# An antibody Fv against a bacterial glutathione S-transferase-like protein

The binder covers one face of a helix on this bacterial glutathione S-transferase-like protein, along with a neighboring helical turn and strand. The surface mixes arginines and acidic residues with alanines, leucines and a tryptophan.

Target sequence: MSKQRLYHLCARDAWRAAASQGRYEGSALDRSDGFIHCSTLEQVEATANRFFAGRTDLVLLTINPARIDGDLRWEAAASRDGELFPHVYGVLPLEAVLSAETWQPDRDGLFRLSVTDDTPL

Starting Fv: VH: EVKLEESGGGLVQPGGSMKLSCVASGFTSNDYLINWVRQSPEKGLEWVAEIVITLFSLVTYYAESVKGRFTISSDKSKRSVYLQMNNLRAEDTGIYFCSLYVNNYVYWGQGTLVTVSS VL: QAVVTQESALTTSPGETVTLTCRSSTGAVTDDNYPNWVQEKPDHLFTGLIGGTDKRNPGVPARFSGSLIGDKAALTITGAQTDDEAIYFCALWYGDGLVFGGGTKLTVL

Predicted structure:
């Protein structure tokens, strides 16, 4: 049970650009903040619904934390009541990305996870 | 040295089907993307579909005008990308190109003509 | 749906510098639109010139350069040559697809 998968939400055009470059440098927000915003499985659905509501261009990245080149830190977000979130400082190598899947909201406009993704790495 | 070659075009009746192929060579990256783009006198260059290929993932995207009718797929071992076109319409007529984006460079093939006519 | 706008035609002379522009209907063009440029010569011969704003393809002459100027992407030909006479397309990436401009017919007299 050593490692938990991490998740990242990006725009379709950001993932497209990453594939063209061979590396993922983060969204414009990530680059401005200085780190790539990630989530645990337990956090990602709430993040999608809170910050990405109504988006039809999302790609959900599943990340192997053992393959992150940069520094992984668990840091509090003031807007999230001090909850700790995984932040990746540096570039995300594409071999760390275990899957990339388009993620559409349901009929109610809500993002919901498949229940099959909670298996440990 | 990067080379793209499209094939599979021809004449087809409305409502028919056709499969296009794009073979890409001359590069070594595991991460790249292929677009299908069509050219017609009426619309100029029009993006049709995209497949984003990475070591562990394939992600596909479609223009609204072709959703539900066209399917893009790949065979990574052959460096090949396919466009399955179903329920073809006269407005699908054009020269179909694949374009490759890799290492921030952009490459185009020679095109294959698709004519949808009764 | 976004519209990408280019000059329909430009005329230049050999040795002159000419700049082609690419404008987005949604606002300023940025690197996140990944502006790229392709040249079309007769019989539908397309050659990629510039990827990702300013990344010149291998083998493309140094007289071709890409940039962002104001709110637009730009392709600059420094010292135009007669064989640069062609149609030049830009394309911008958006969340809902790749959008091409109408192309600029460059005449070199």
């Amino acid at each position: 049970m050593s490692k938990q998968r991490l998740y990242h939400l990006c725009a379709r055009d950001a993932w497209r650009a990453a594939a063209s470059q061979g590396r993922y440098e983060g969204s414009a927000l990530d680059r401005s903040d200085g780190f790539i915003h990630c989530s645990t499985l337990e956090q990602v659905e709430a993040t999608a619904n809170r910050f990405f509501a109504g988006r039809t261009d999302l790609v959900l990245l599943t990340i192997n934390p053992a393959r992150i080149d940069g520094d992984l830190r668990w840091e509090a977000a003031a807007s999230r009541d001090g909850e700790l979130f995984p932040h990746v400082y540096g570039v995300l190598p594409l071999e760390a990305v275990l899957s990339a899947e388009t993620w559409q909201p349901d009929r109610d406009g809500l993002f919901r996870l498949s229940v099959t993704d909670d298996t440990p790495l | 040295e990067v080379k793209l070659e499209e094939s599979g075009g021809g004449l087809v009746q409305p409502g028919g089907s056709m499969k296009l192929s794009c073979v890409a060579s001359g590069f070594t990256s595991n991460d790249y993307l292929i677009n299908w783009v069509r050219q017609s006198p009426e619309k100029g260059l029009e993006w049709v579909a995209e497949i984003v290929i990475t070591l562990f993932s394939l992600v596909t995207y479609y223009a609204e005008s072709v959703k539900g009718r066209f399917t893009i797929s790949s065979d990574k071992s052959k460096r090949s990308v396919y466009l399955q076109m179903n329920n073809l319409r006269a407005e699908d007529t054009g020269i179909y190109f694949c374009s490759l984006y890799v290492n921030n460079y952009v490459y185009w093939g020679q095109g294959t003509l698709v004519t949808v006519s009764s | 749906q976004a519209v990408v706008t280019q000059e329909s035609a430009l005329t230049t002379s050999p040795g002159e510098t000419v700049t082609l522009t690419c404008r987005s209907s949604t606002g300023a063009v940025t690197d996140d639109n990944y502006p790229n440029w392709v040249q079309e010569k007769p019989d539908h011969l397309f050659t990629g010139l510039i990827g990702g704003t300013d990344k010149r393809n291998p083998g493309v002459p140094a007289r071709f350069s890409g940039s962002l100027i104001g709110d637009k992407a730009a392709l600059t030909i420094t010292g135009a040559q007669t064989d640069d006479e062609a149609i030049y397309f830009c394309a911008l990436w958006y969340g809902d697809g790749l959008v091409f401009g109408g192309g600029t017919k460059l005449t070199v007299l």

Numbering is sequential along each chain, rather than following an antibody scheme. All structures and binding effects described here are computed, not measured.

## Heavy-chain CDR-H1 and the target helix

The first variant combines heavy-chain L33→E + light-chain Y94→Q. Both old residues meet target R16, the leucine by packing and the tyrosine through a backbone hydrogen bond. The variant underperforms the starting design in silico. The Fv adopts a different pose, with E33 forming salt bridges to target K3 and R5 and Q94 grazing A66. An acid placed near an arginine need not pair with it.

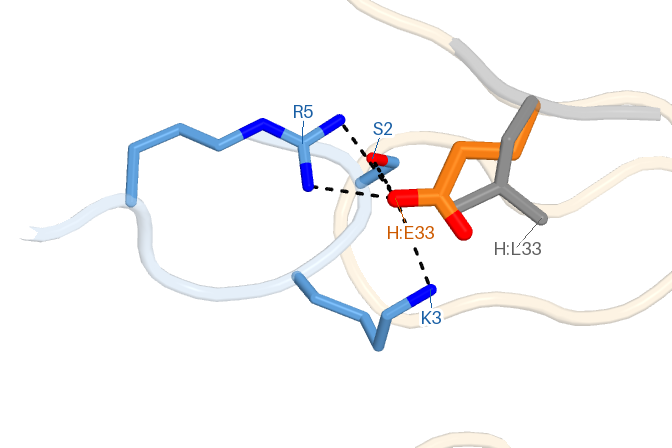
Heavy-chain L33→E (old side chain gray, new orange) near target S2, K3 and R5 (blue), with the old binder laid onto the new pose. Only one of the repeated predictions is pictured each time, with dashes for its possible hydrogen bonds; the text follows the consensus of the predictions, so the two can differ.

Heavy-chain D31→S replaces an aspartate resting against target A19, G22 and L94. This swap outperforms the start in silico and becomes the best design so far. S31 lies against A19 and hydrogen-bonds to its backbone, while heavy-chain N104 gains a backbone hydrogen bond to target S20. A small, neutral hydroxyl probably suits this uncharged patch better than a carboxylate, which is costly to strip of water.

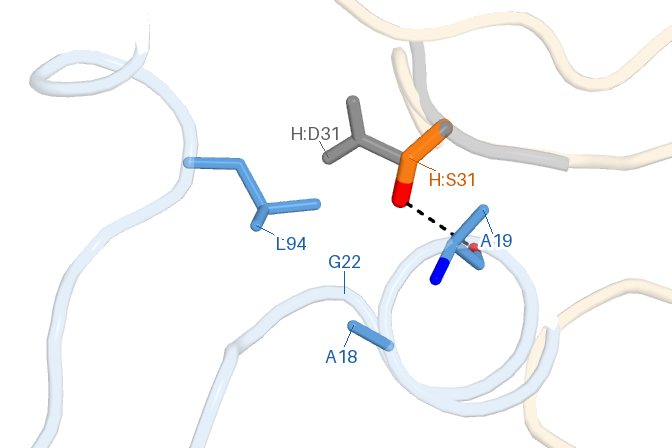
Heavy-chain D31→S beside target A18, A19, G22 and L94.

## The target strand and the helix flanks

In heavy-chain S57→E + light-chain D32→V, the serine sits against target S99 and the aspartate just brushes D13. The pair underperforms the best design so far by a wide margin in silico. No reliable pose emerges. Glutamate may be too long for the strand edge, but either swap could be responsible.

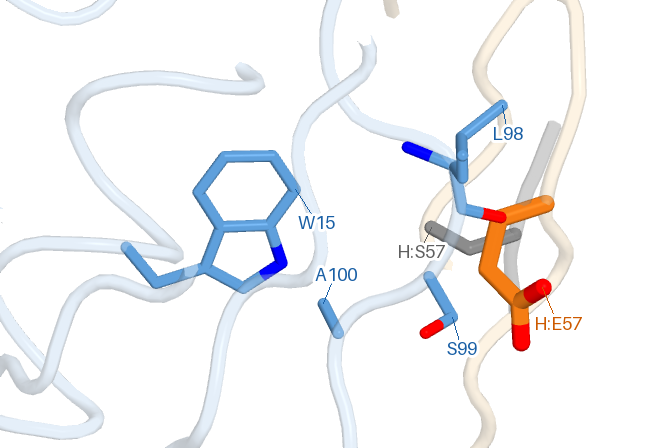
Heavy-chain S57→E with target W15, L98, S99 and A100.

Heavy-chain I53→N + N103→D alters a residue grazing target A19 and another whose backbone bonds to that of S20. In silico, this variant underperforms. Both contacts persist and heavy-chain T54 settles against A19, but N104 loses its added bond to S20. The new charge may unsettle CDR-H3, though the swaps cannot be separated.

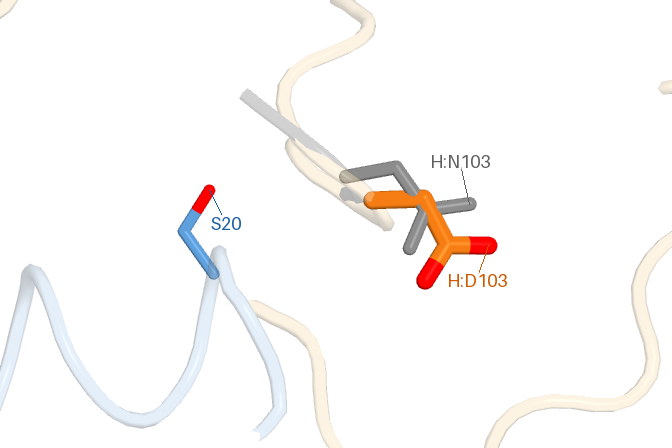
Heavy-chain N103→D next to target S20.

Next comes heavy-chain S31→P + heavy-chain V52→I + light-chain Y94→H. S31 bonds to target A19, V52 lightly touches W15 and A19, and Y94 skims D13 and R16. The combination underperforms badly in silico. P31 lies against A19, G22 and L94, I52 meets W15 and R16, and H94 makes a backbone hydrogen bond to R16. However, proline cannot donate serine's hydrogen bond, and the added N104 bond also disappears. These losses may outweigh the extra packing.

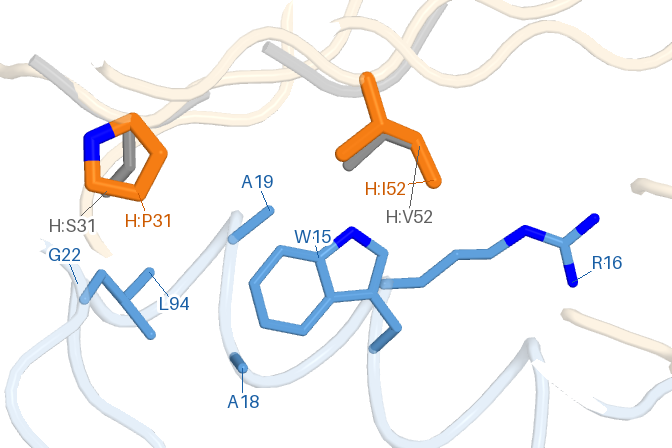
Heavy-chain S31→P and V52→I among target W15, R16, A18, A19, G22 and L94.

Heavy-chain L33→E + heavy-chain L55→H + light-chain G95→D changes a leucine against target R16, another grazing E95, and a glycine with a backbone bond to R12. This set underperforms severely in silico, and its placement is uncertain. Both variants carrying E33 lose ground, suggesting that leucine suits the nonpolar stem of R16 better, although neither isolates the swap.

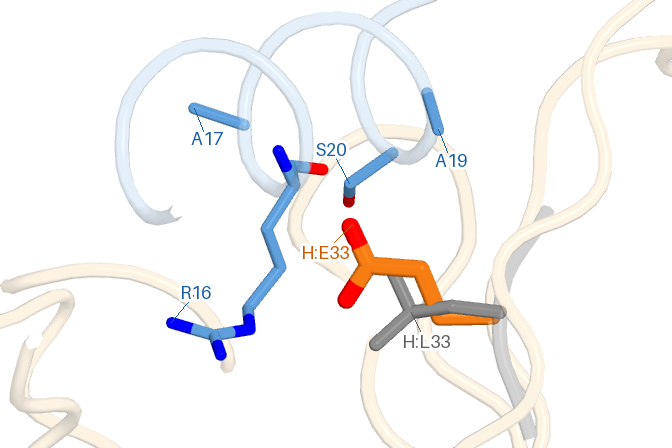
Heavy-chain L33→E with target R16, A17, A19 and S20, the variant laid onto the earlier design's pose.

With heavy-chain S57→G + light-chain Y94→K, the residues replaced lie against target S99 and at the fringe of D13 and R16, respectively. The variant underperforms heavily in silico and finds no dependable pose. Glycine may loosen CDR-H2, while lysine brings positive charge near R16.

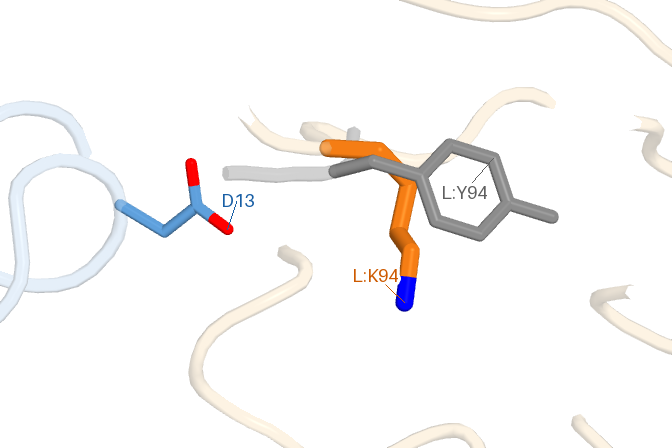
Light-chain Y94→K near target D13.

Heavy-chain S31→Y + V59→A exchanges the serine bonded to target A19 and a valine resting on A100. In silico it greatly underperforms, with no trustworthy docking. Tyrosine could crowd the helix end, and alanine could leave a gap over the strand.

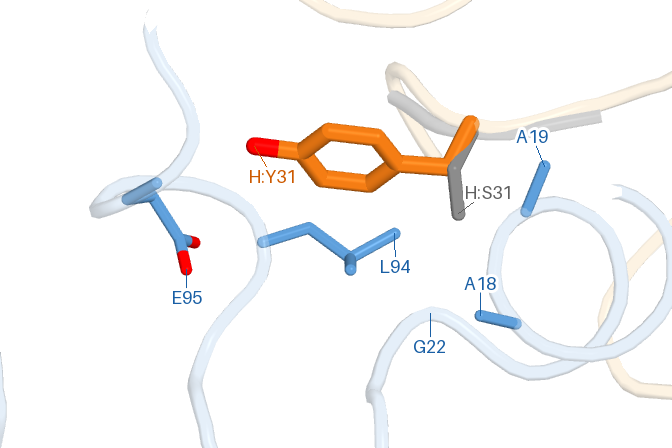
Heavy-chain S31→Y beside target A18, A19, G22, L94 and E95.

Heavy-chain S31→R + heavy-chain L58→P + light-chain D32→W involves the same serine and two glancing contacts, with target A100 and D13 respectively. The trio underperforms by a large margin in silico, leaving the pose unresolved. Bulk at position 31 is again a suspect, but proline could distort CDR-H2 and tryptophan needs considerable room.

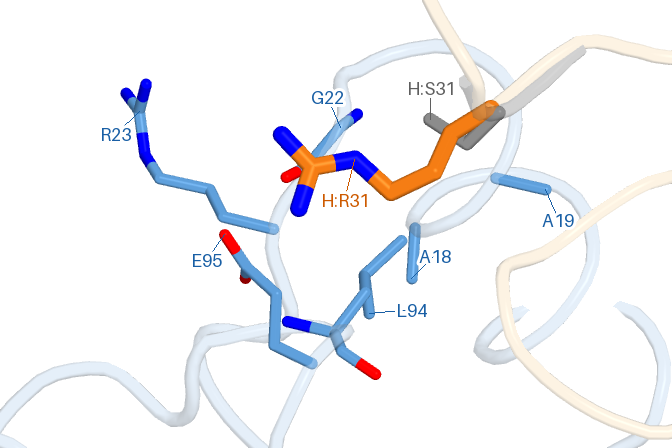
Heavy-chain S31→R with target A18, A19, G22, R23, L94 and E95, the variant laid onto the earlier design's pose.

## Around target R12, R16 and A19

Light-chain D96→E lengthens an acid that only grazes target R12. The variant is level with the best design so far in silico and is not kept. Glutamate makes the same faint contact, so the extra reach apparently adds little.

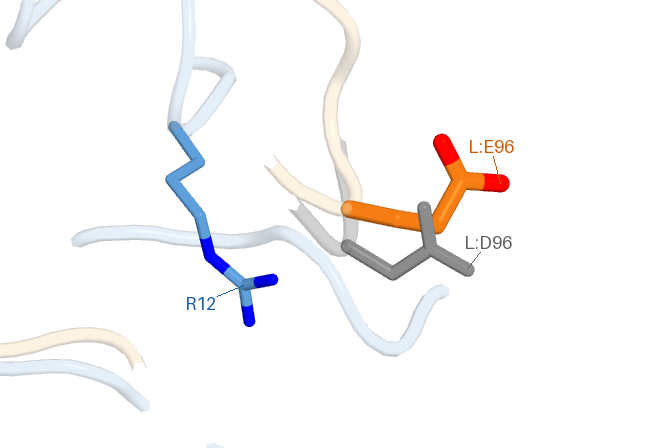
Light-chain D96→E near target R12.

Heavy-chain L33→Q + heavy-chain T54→L + light-chain Y34→Q replaces residues that rest against target R16, W15 and S20, respectively, with Y34 also hydrogen-bonding to S20. Together they underperform sharply in silico. No credible pose is found, perhaps because three contacts along the helix are disturbed at once.

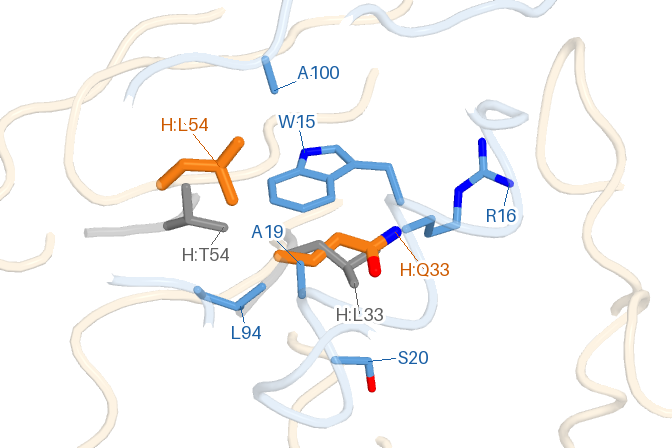
Heavy-chain T54→L and L33→Q with target W15, R16, A19, S20, L94 and A100, the variant laid onto the earlier design's pose.

Heavy-chain E50→W acts on a glutamate that lies against target R16 and forms a salt bridge with it. This single swap underperforms drastically in silico, and the complex has no well-defined arrangement. The likely causes are losing the arginine's charge partner and forcing a large ring into its space.

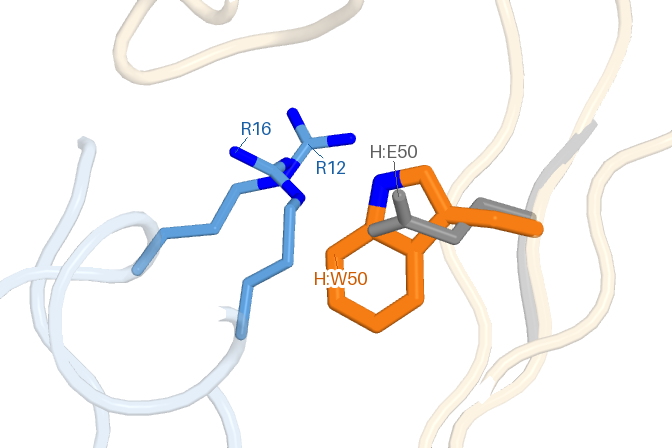
Heavy-chain E50→W with target R12 and R16, the variant laid onto the earlier design's pose.

Heavy-chain I53→L reshapes a side chain in marginal contact with target A19. In silico it roughly matches the best design so far, which stays unchanged. L53 remains peripheral. Light-chain G95 gains a backbone bond to target D13 while heavy-chain N104 loses one to S20, changes that may offset each other.

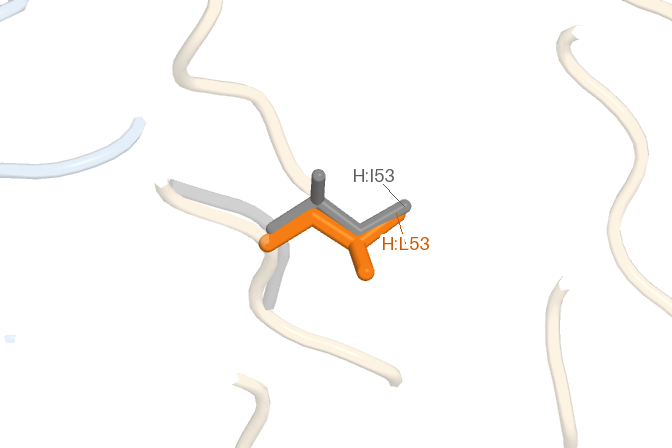
Heavy-chain I53→L, with no target residue close enough to be drawn.

## Light-chain CDR-L3 and the heavy-chain loops

In heavy-chain Y101→T + light-chain W93→F, the tyrosine skims target S20 and the tryptophan leans on R16. The pair outperforms the best design so far in silico, and both swaps are carried forward. T101 still only skims S20, but F93 spans R12, D13 and R16, and heavy-chain T54 reaches A19. The smaller ring may seat better on the helix, though either swap could contribute. The gain comes despite heavy-chain N104 and light-chain Y34 losing hydrogen bonds to S20, and light-chain D32 approaching the like-charged D13.

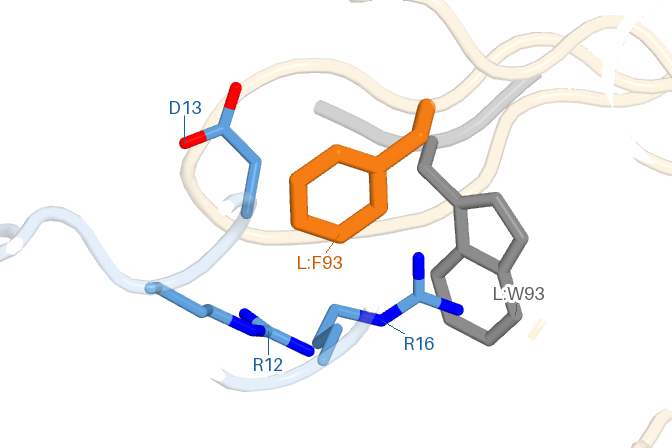
Light-chain W93→F against target R12, D13 and R16.

Heavy-chain N30→R + heavy-chain T54→V + light-chain G95→S follows. N30 has no persistent target contact, T54 sits against W15 and A19, and G95 brushes R12 and D57. This variant outperforms the best design so far in silico and replaces it. V54 adds target L94 to its contacts, S95 makes a backbone bond to R12 and rests on D57, and R30 still finds no lasting partner. Heavy-chain V52 now meets R16 and L55 meets L94 and E95, although S31 loses its bond to A19 and F56 leaves L98. Valine keeps threonine's shape while trading hydroxyl for methyl, which plausibly suits this nonpolar patch, but the credit cannot be assigned to one swap.

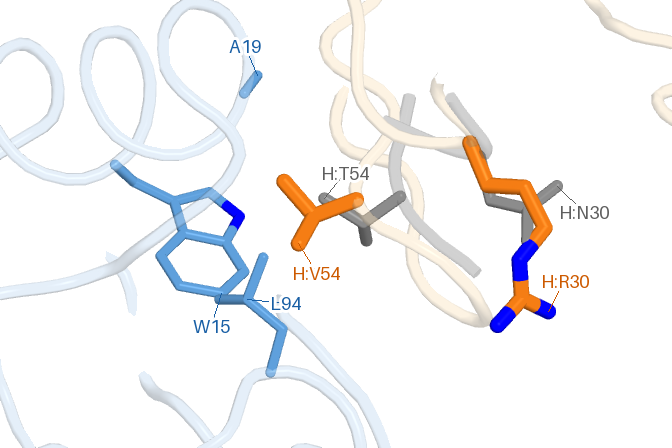
Heavy-chain T54→V and N30→R, shown with target W15, A19 and L94.

Light-chain F93→W + G97→E changes the ring spanning target R12, D13 and R16 and a glycine that grazes R12. In silico, the variant underperforms by a wide margin. W93 hydrogen-bonds to D13 and stays against R16, while E97 makes no stable contact. Heavy-chain L33 gains contact with S20, but E50 loses a salt bridge to R12, V59 leaves A100 and Y61 leaves T102. The larger ring may shift the Fv away from the strand, though losing the flexible glycine could also matter.

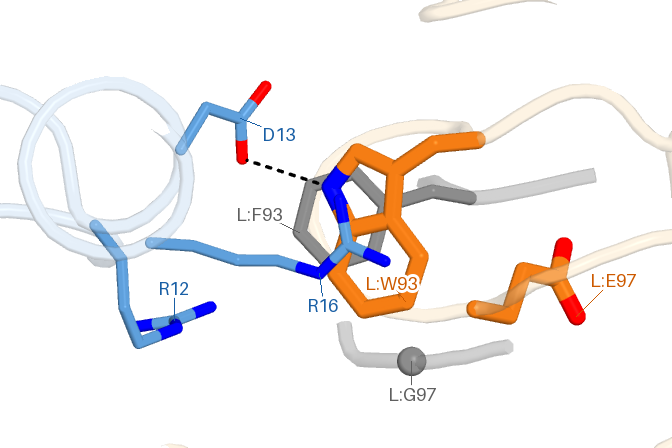
Light-chain F93→W and G97→E with target R12, D13 and R16.

## The whole interface

The best design overall carries heavy-chain N30→R + D31→S + T54→V + Y101→T and light-chain W93→F + G95→S. It far outperforms the start in silico, with a confidently predicted interface.

Final Fv: VH: EVKLEESGGGLVQPGGSMKLSCVASGFTSRSYLINWVRQSPEKGLEWVAEIVIVLFSLVTYYAESVKGRFTISSDKSKRSVYLQMNNLRAEDTGIYFCSLTVNNYVYWGQGTLVTVSS VL: QAVVTQESALTTSPGETVTLTCRSSTGAVTDDNYPNWVQEKPDHLFTGLIGGTDKRNPGVPARFSGSLIGDKAALTITGAQTDDEAIYFCALFYSDGLVFGGGTKLTVL

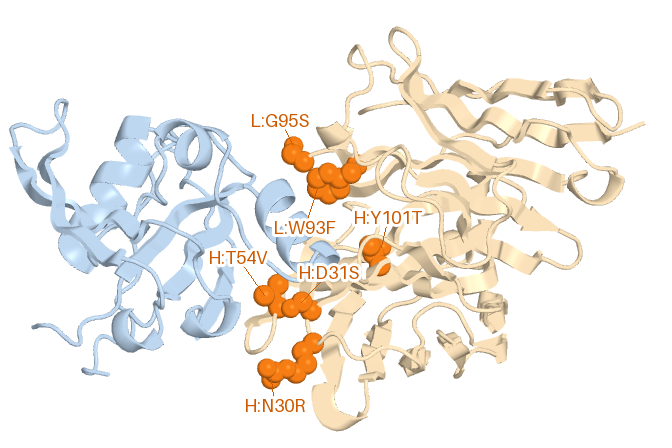
The final complex, with the target pale blue, the binder pale orange and side chains that differ from the start as orange spheres.

The predictions favor a binder built around target R12 and R16. Heavy-chain E50 supplies an acid that pairs with both, while heavy-chain L33, V52 and Y61 and light-chain F93 provide nonpolar surfaces around them. Light-chain S95 adds a backbone bond to R12.

Farther along the helix, the predictions favor small, neutral serine at heavy-chain 31 and compact nonpolar valine at heavy-chain 54 against target W15, A19 and L94. Heavy-chain Y32, N103 and N104 hydrogen-bond to A19 or S20, largely through their backbones. On the strand, heavy-chain S57 bonds to the backbone of S99 and A100, and V59 covers A100.

Conservative swaps at heavy-chain 53 and light-chain 96 make little predicted difference. The clearest thing to avoid is a bulky replacement for the acid at heavy-chain 50. The predictions also disfavor large residues or proline at heavy-chain 31, polar residues at heavy-chain 33, and replacing heavy-chain S57 or light-chain Y94, although that evidence comes only from combined swaps.